User: The target is a BFN domain-containing protein from unclassified Candidatus Peregrinibacteria.

Target sequence: MAKKFIKISILALAEEQKVRDPAIILIDKKANRILPISIGETEAKAIAEVMQKIKFDRPTPHRLMDNIIKKFGGKIEKVIINKIETNTFYSIIFVKVRGSEKPIQIDARPSDAITLALQAKATVFVDSKIMDALAQDNPFQIGAKIKFTKKEINYMAALLKIAREKEEGTDI

Starting minibinder sequence: DEDDEDEDDEDEEIFIELVKQLIKIVEKSPSTLQAAILLAGLFEFIVRYFPSFAEEFLKIIAKIEDKKGLKIYFSEDFFN

Predicted starting complex, target first:
Amino acid sequence: MAKKFIKISILALAEEQKVRDPAIILIDKKANRILPISIGETEAKAIAEVMQKIKFDRPTPHRLMDNIIKKFGGKIEKVIINKIETNTFYSIIFVKVRGSEKPIQIDARPSDAITLALQAKATVFVDSKIMDALAQDNPFQIGAKIKFTKKEINYMAALLKIAREKEEGTDI
Amino acid sequence: DEDDEDEDDEDEEIFIELVKQLIKIVEKSPSTLQAAILLAGLFEFIVRYFPSFAEEFLKIIAKIEDKKGLKIYFSEDFFN
Repeated sequence: MAKKFIKISILALAEEQKVRDPAIILIDKKANRILPISIGETEAKAIAEVMQKIKFDRPTPHRLMDNIIKKFGGKIEKVIINKIETNTFYSIIFVKVRGSEKPIQIDARPSDAITLALQAKATVFVDSKIMDALAQDNPFQIGAKIKFTKKEINYMAALLKIAREKEEGTDI
Repeated sequence: DEDDEDEDDEDEEIFIELVKQLIKIVEKSPSTLQAAILLAGLFEFIVRYFPSFAEEFLKIIAKIEDKKGLKIYFSEDFFN
């Protein structure tokens, strides 16, 4: 089967302040599937700063990386989260350089690749095998309905309860 | 929020109550990561089906973050 890459969006970034075990929450909007990726505290802070559009007097490391790429005539084309080994996600940054037919491929941690993609407004993809193995369905799914009946409201509440019980069951 | 459609007021009230109940259930989750995943999923649902309530949802979540020790940043790309 040919390789397939799923377009994803950054849905949220979450940090537990006491445990400091942050995760970036990615979503395939078309299939409504959610992929959480654990990242480090420093990486989470960088992503949060970009998501919040915080401005600094001096370039951040990720801003500097983008500046260097641009000075060499490059543009970040896309990012692909392409494999997982031993609970570690890998990604590739694709840089299109003026005068070159093939983009330059740069190995990167997903956190750095996502940070750069956010800054450059470049698309992030995930290998379909990763999405199929590790993504979870969003439990809040209803068709194109705008208004809800009481039965539908109760169904959504039941789905949330089931999601909570699954987590308690994984404590085993 | 500046909308004054009378026929929507009861539907809005029912929806806001549903969101508050769902947030209370998520707030009682034993895992902070699972709570964050559920809140993110709920955020996508609200933005997709009830975009006018997205700002109210964010205000509710901001008040809960301090109580649960959770910080969550939702993507602005979903606010349209």

Advisor: All structures and binding effects here are computed estimates, and none has been tested by experiment.

User: In the first round, do the binder swaps Gln34Met, Phe45Leu and Phe74Ser make association less stable?

Advisor: Yes, it is predicted to become far less stable, so the starting design remains the running best. Phe45 originally lies against the target's Phe140, Ile142, Phe148 and Met156, Phe74 meets target Ala12, and Gln34 grazes target Gln136. The variant cannot be placed reliably on the target, so no single swap can be blamed.

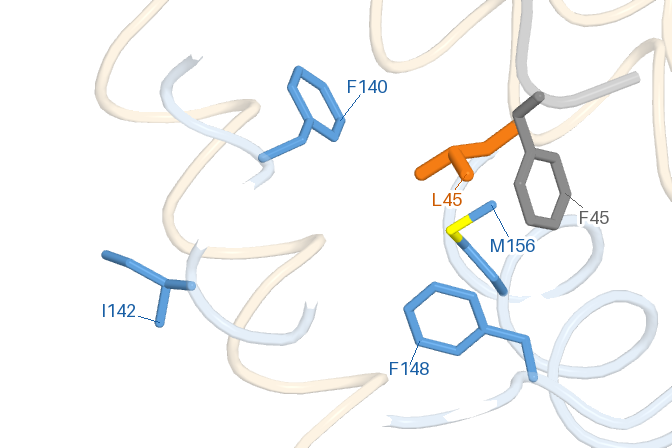
Phe45Leu near target Phe140, Ile142, Phe148 and Met156, with the old side chain gray, the new one orange and target residues blue. Only one of the repeated predictions is pictured each time, with dashes for its possible hydrogen bonds; a bond that most other predictions lack is treated as absent in the text.

User: Does Glu44Phe favor or disfavor binding?

Advisor: It favors predicted binding and joins the running best. On the binder's second helix, Glu44 holds a charged group beside the target's nonpolar Leu11 and Ile27. Phenylalanine keeps those neighbors and reaches target Lys29 and Asn32 as the pose shifts. A hydrophobic ring probably suits this patch better than a carboxylate that prefers water.

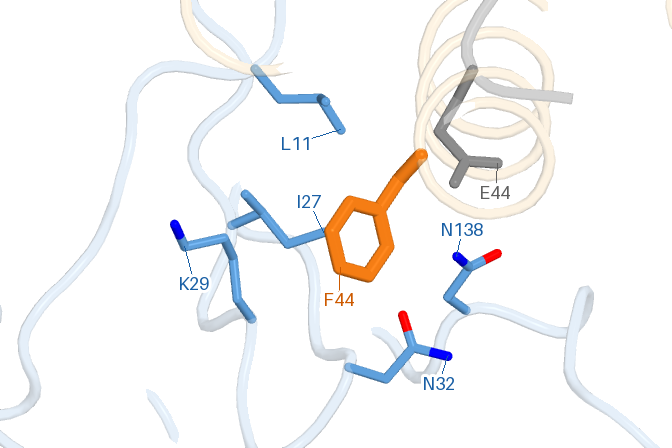
Glu44Phe with target Leu11, Ile27, Lys29 and Asn32.

User: If the running best acquires Glu17Leu, Tyr73Leu and Phe78Val, which way would binding move?

Advisor: Probably nowhere; the prediction stays flat and the swaps are dropped. Leu17 adds target Ile146 to an existing contact with Phe148. In the binder's strand, Leu73 keeps the backbone hydrogen bond to target Leu13, while its side chain trades that residue for Met51. The smaller Val78 retains only target Leu11, losing neighbors such as Ile27 and Lys29. Gains and losses may cancel.

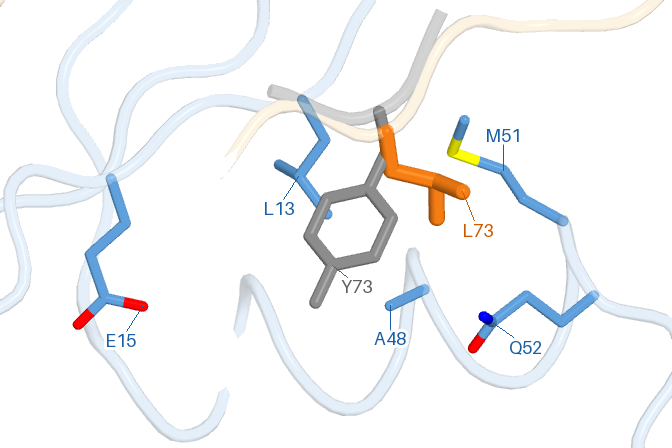
Tyr73Leu with target Leu13, Ala48, Met51 and Gln52.

User: What would you anticipate from Leu18Phe, Gln34Ala, Ile37Thr and Phe45Val?

Advisor: A decline in predicted binding, so none is kept. The pose shifts and Phe18 reaches target Met156, but the second helix loses contact. Thr37 only brushes target Pro36 and Gln136, where isoleucine sat snugly, Ala34 has no lasting partner, and Val45 keeps target Phe140 while losing Gln141 and Ile142. Shrinking several side chains together may loosen the fit.

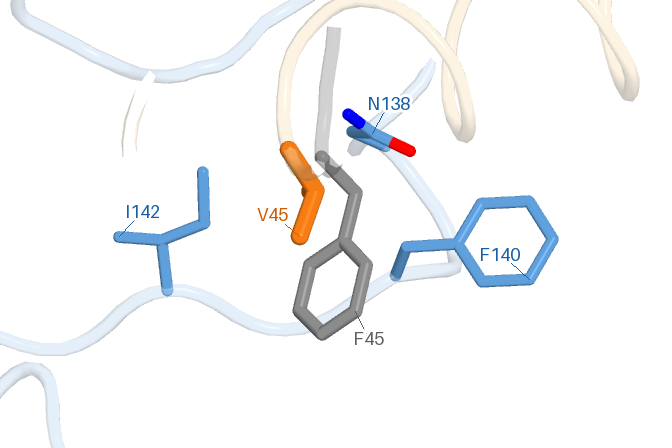
Phe45Val near target Asn138, Phe140 and Ile142, with the old binder laid onto the new pose.

User: Is binding lower or higher after Lys20Leu, Glu27Asn and Tyr49Asn?

Advisor: Neither; it is predicted to be essentially the same, and the running best stands. On the first helix, Leu20 extends lysine's contact with target Met156 to Phe148 and Ile153. Position 27 has no steady partner either way, and position 49 still meets target Ile142. The added hydrophobic contact brings no net benefit in this combination.

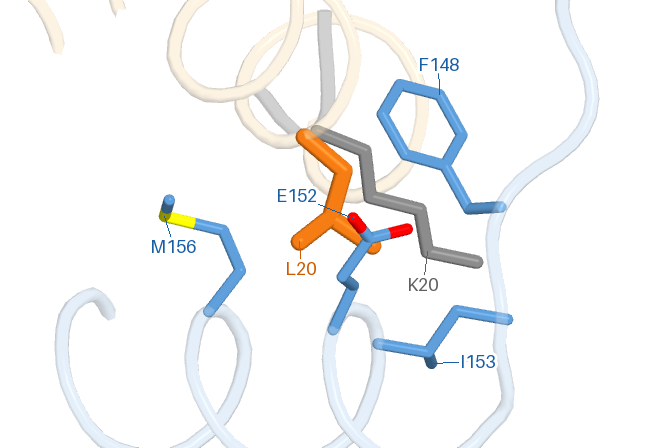
Lys20Leu with target Phe148, Glu152, Ile153 and Met156.

User: After Lys20Leu, Ser29Ala and Tyr73Leu, does the binder bind more or less avidly?

Advisor: More avidly, the predictions suggest, and all three carry forward. Leu20 nestles among target Phe148, Glu152, Ile153 and Met156, a largely nonpolar site that plausibly prefers leucine to lysine. Leu73 again lies against target Ala48, Met51 and Gln52, while position 29 makes no stable target contact before or after. Each leucine has already appeared in a neutral round, so the credit belongs to the combination.

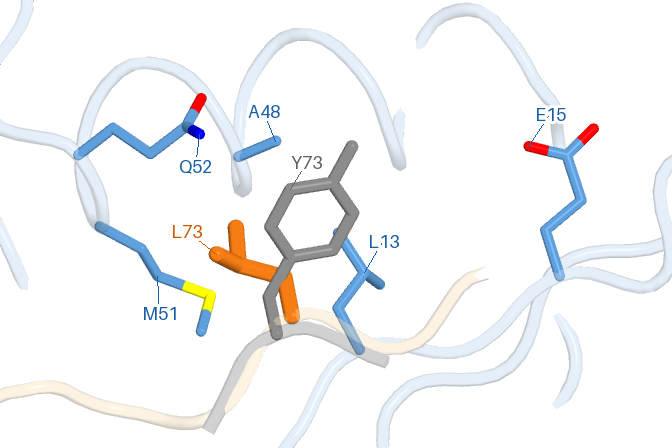
Tyr73Leu beside target Leu13, Ala48, Met51 and Gln52.

User: Do Lys24Arg, Phe78Val and Asn80Gln make association less stable?

Advisor: No, predicted stability is about the same, and they are set aside. Unlike lysine, Arg24 engages the target, hydrogen bonding to the Lys147 backbone and leaning on Phe148. Val78 gives up target Ile27 and Lys29, possibly offsetting that gain. Position 80 stays unengaged.

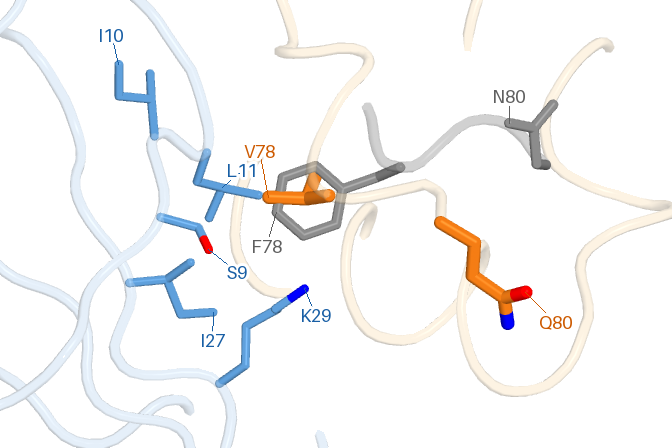
Phe78Val and Asn80Gln with target Ser9, Leu11, Ile27 and Lys29.

User: Do Ile16Leu, Leu42Thr, Phe45Val and Ser75Thr favor or disfavor binding?

Advisor: They disfavor predicted binding and are discarded. Thr75 keeps the backbone pairing with target Leu11 but loses serine's hydrogen bond to the Ile10 backbone. Leu16 trades target Ala157 for Leu160. Thr42 and Val45 still meet target Phe140, though with smaller side chains whose branching close to the backbone suits helices poorly. Any of these could contribute.

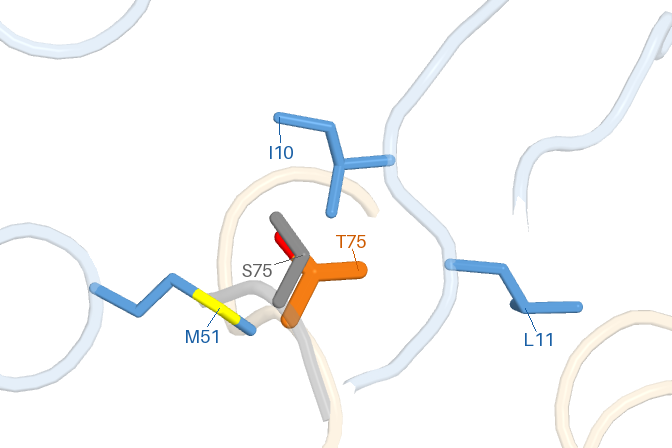
Ser75Thr with target Ile10, Leu11 and Met51.

User: If the running best acquires Ala36Asn, where does binding go?

Advisor: Downward, by the prediction, so alanine stays. On the second helix, Ala36 just grazes target Ala14 and Ile25. Asparagine presses against Ala14 and hydrogen bonds to the target's Glu15 backbone, while binder Phe74 loses target Ala12. Perhaps a larger polar group crowds this spot, and asparagine also forms helices less readily. A new hydrogen bond need not be a net gain.

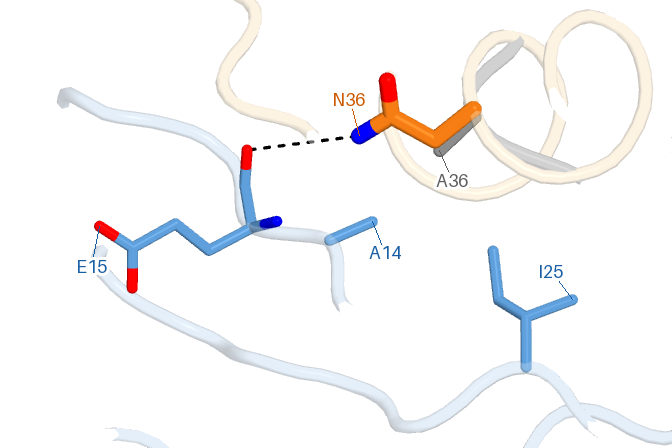
Ala36Asn with target Ala14, Glu15 and Ile25.

User: What would you anticipate from Lys24Arg, Thr32Gly, Leu38Ala and Lys63Ile?

Advisor: An improvement in predicted binding, making this the running best. Arg24 again reaches the target's Lys147 backbone and Phe148, now adding a salt bridge to Glu152. On the third helix, Ile63 exchanges lysine's salt bridge with target Glu167 for hydrophobic contact with Leu159 and Ile162.

Gly32 hydrogen bonds through its backbone to target Glu16, which threonine merely rested against. Ala38 largely withdraws from target Pro139 and Phe140, perhaps making room, as binder Gln21 gains a hydrogen bond to the target's Gln141 backbone. The individual contributions cannot be separated.

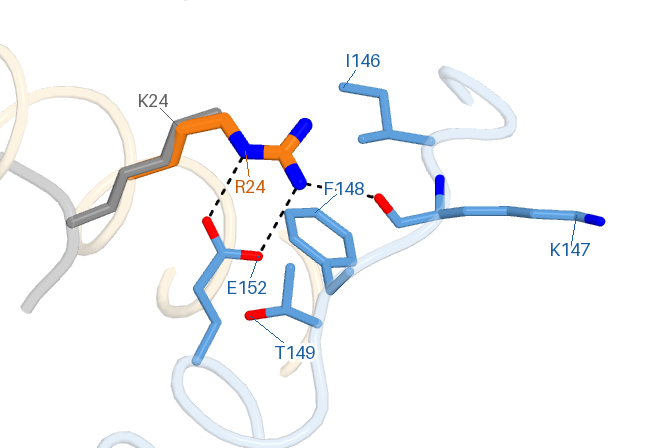
Lys24Arg with target Lys147, Phe148 and Glu152.

User: Is binding lower or higher after Gly41Arg, Phe45Glu and Leu73Tyr?

Advisor: Lower, as modeled, so none is retained. Gly41 hydrogen bonds through its backbone to target Asn138; arginine replaces that with bonds to Asn32, Gln136 and Asp137. Glu45 leaves target Phe140 and Ile142 for Asn32 and Asn138, and Tyr73 regains target Leu13 but loses Ala48 and Met51. Binder Phe44 also loses target Leu11. The new polar contacts may not repay the cost of burying charges and disturbing the packing.

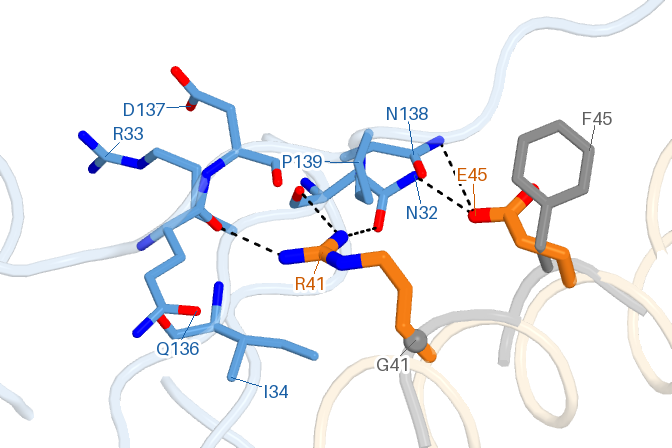
Gly41Arg and Phe45Glu with target Asn32, Gln136, Asp137 and Asn138.

User: After Ala38Met, Phe43Glu and Ser75His, does the binder bind more or less avidly?

Advisor: Less avidly, it is predicted, and the running best is unchanged. Met38 reaches target Pro139, while Glu43 loses phenylalanine's light touch on target Leu11. His75 preserves serine's hydrogen bonds and adds packing against target Ile10 and Met51. These contacts leave the decline unexplained, though added bulk or the new charge could be responsible.

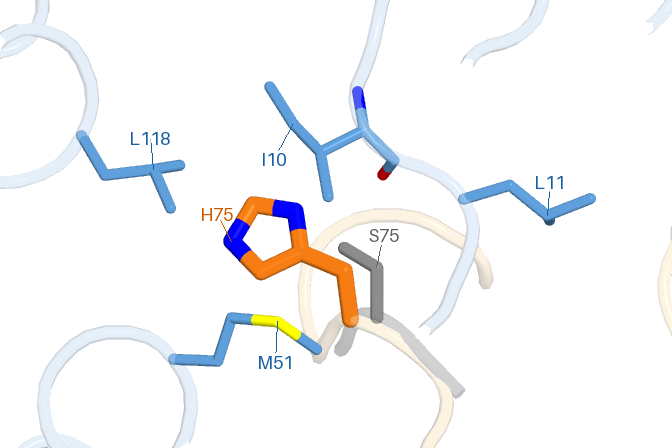
Ser75His with target Ile10, Leu11 and Met51.

User: Does Phe45Gln make association less stable?

Advisor: No, computed stability is about the same, and Phe45 stays. Glutamine replaces the ring's packing against target Phe140 and Ile142 with a hydrogen bond to the Phe140 backbone. Binder Leu18 and Tyr49 pick up Ile142, possibly compensating. The ring is therefore dispensable in this design, which cautions against blaming earlier declines on its loss alone.

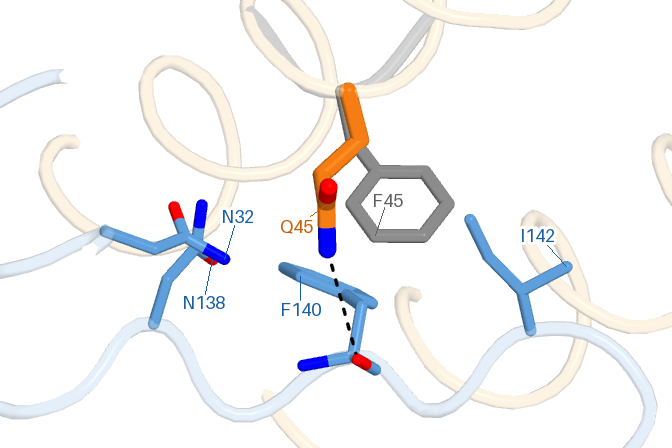
Phe45Gln with target Asn138, Phe140 and Ile142.

User: Do Leu42Phe, Arg48His and Ile64Lys favor or disfavor binding?

Advisor: They strongly disfavor predicted binding and are left behind. Phe42 meets target Phe140 as leucine did, but His48 loses arginine's hydrogen bond to the target's Lys29 backbone, and Lys64 loses isoleucine's contact with target Leu159. Binder Gln21 and Ile23 also let go of target Gln141 and Tyr155. Losses across all three helices may explain the size of the drop.

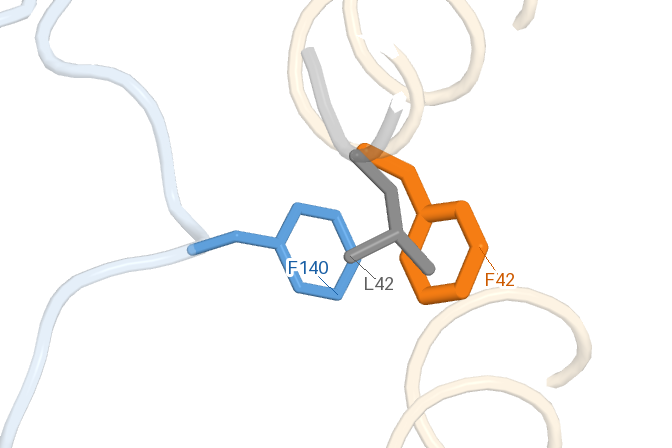
Leu42Phe with target Phe140.

User: If the running best acquires Leu18Phe, Gln34Thr, Glu56Asp and Ile60Leu, which way would binding move?

Advisor: Most likely downward, according to the prediction, so these are dropped. Phe18 sits closer against target Phe140, and Leu60 against target Met156, Leu159 and Leu160. Asp56 keeps the salt bridge to target Arg164, while Thr34 loses a faint contact with target Gln136. Binder Gln21 and Ile23 again lose target Gln141 and Tyr155, so tighter local packing may be displacing the first helix.

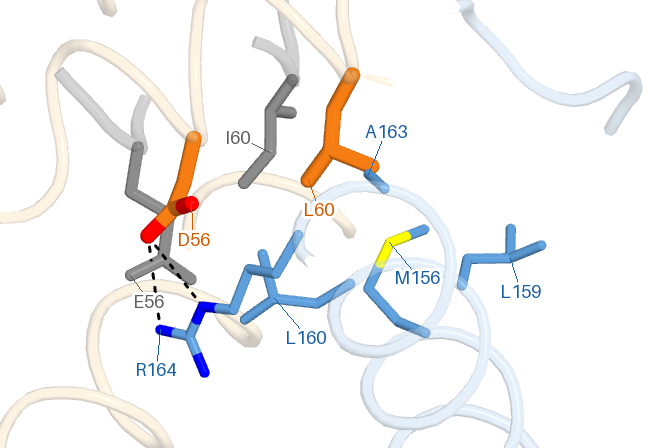
Glu56Asp and Ile60Leu with target Met156, Leu159, Leu160 and Arg164.

User: Which design is best overall?

Advisor: The one carrying Lys20Leu, Lys24Arg, Ser29Ala, Thr32Gly, Leu38Ala, Glu44Phe, Lys63Ile and Tyr73Leu. It is predicted to bind far better than the start, with a confidently modeled interface.

Final sequence: DEDDEDEDDEDEEIFIELVLQLIRIVEKAPSGLQAAIALAGLFFFIVRYFPSFAEEFLKIIAIIEDKKGLKILFSEDFFN

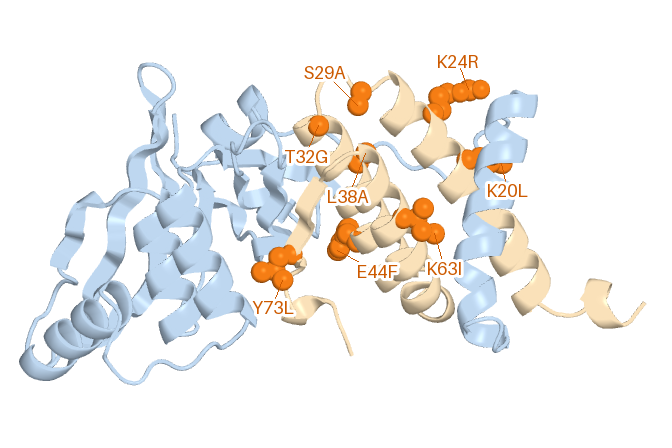
The final complex, with the target pale blue, the binder pale orange and side chains that differ from the start as orange spheres.

User: What does this target want from a binder?

Advisor: The predictions favor a strand pairing flanked by hydrophobic helices. Binder Lys71, Leu73 and Ser75 pair through their backbones with target Glu15, Leu13 and Leu11. The clearest side-chain preference is phenylalanine over glutamate at binder position 44, against target Leu11 and Ile27.

With less certainty, because they were tested in groups, the predictions favor nonpolar binder residues at 20 for target Phe148 and Met156, at 37 for Pro36, at 63 and 64 for Leu159, and at 73 for Ala48 and Met51. Binder Arg24 and Arg48 supply long polar side chains that reach the target backbone. Leu42 and Phe45 cover target Phe140, although glutamine is tolerated at 45.

The predictions argue against asparagine in place of binder Ala36, and more tentatively against enlarging Ala38, Gly41 or Ser75 or introducing charge at 43, 45 or 64. They favor new contacts that leave the surrounding interface intact.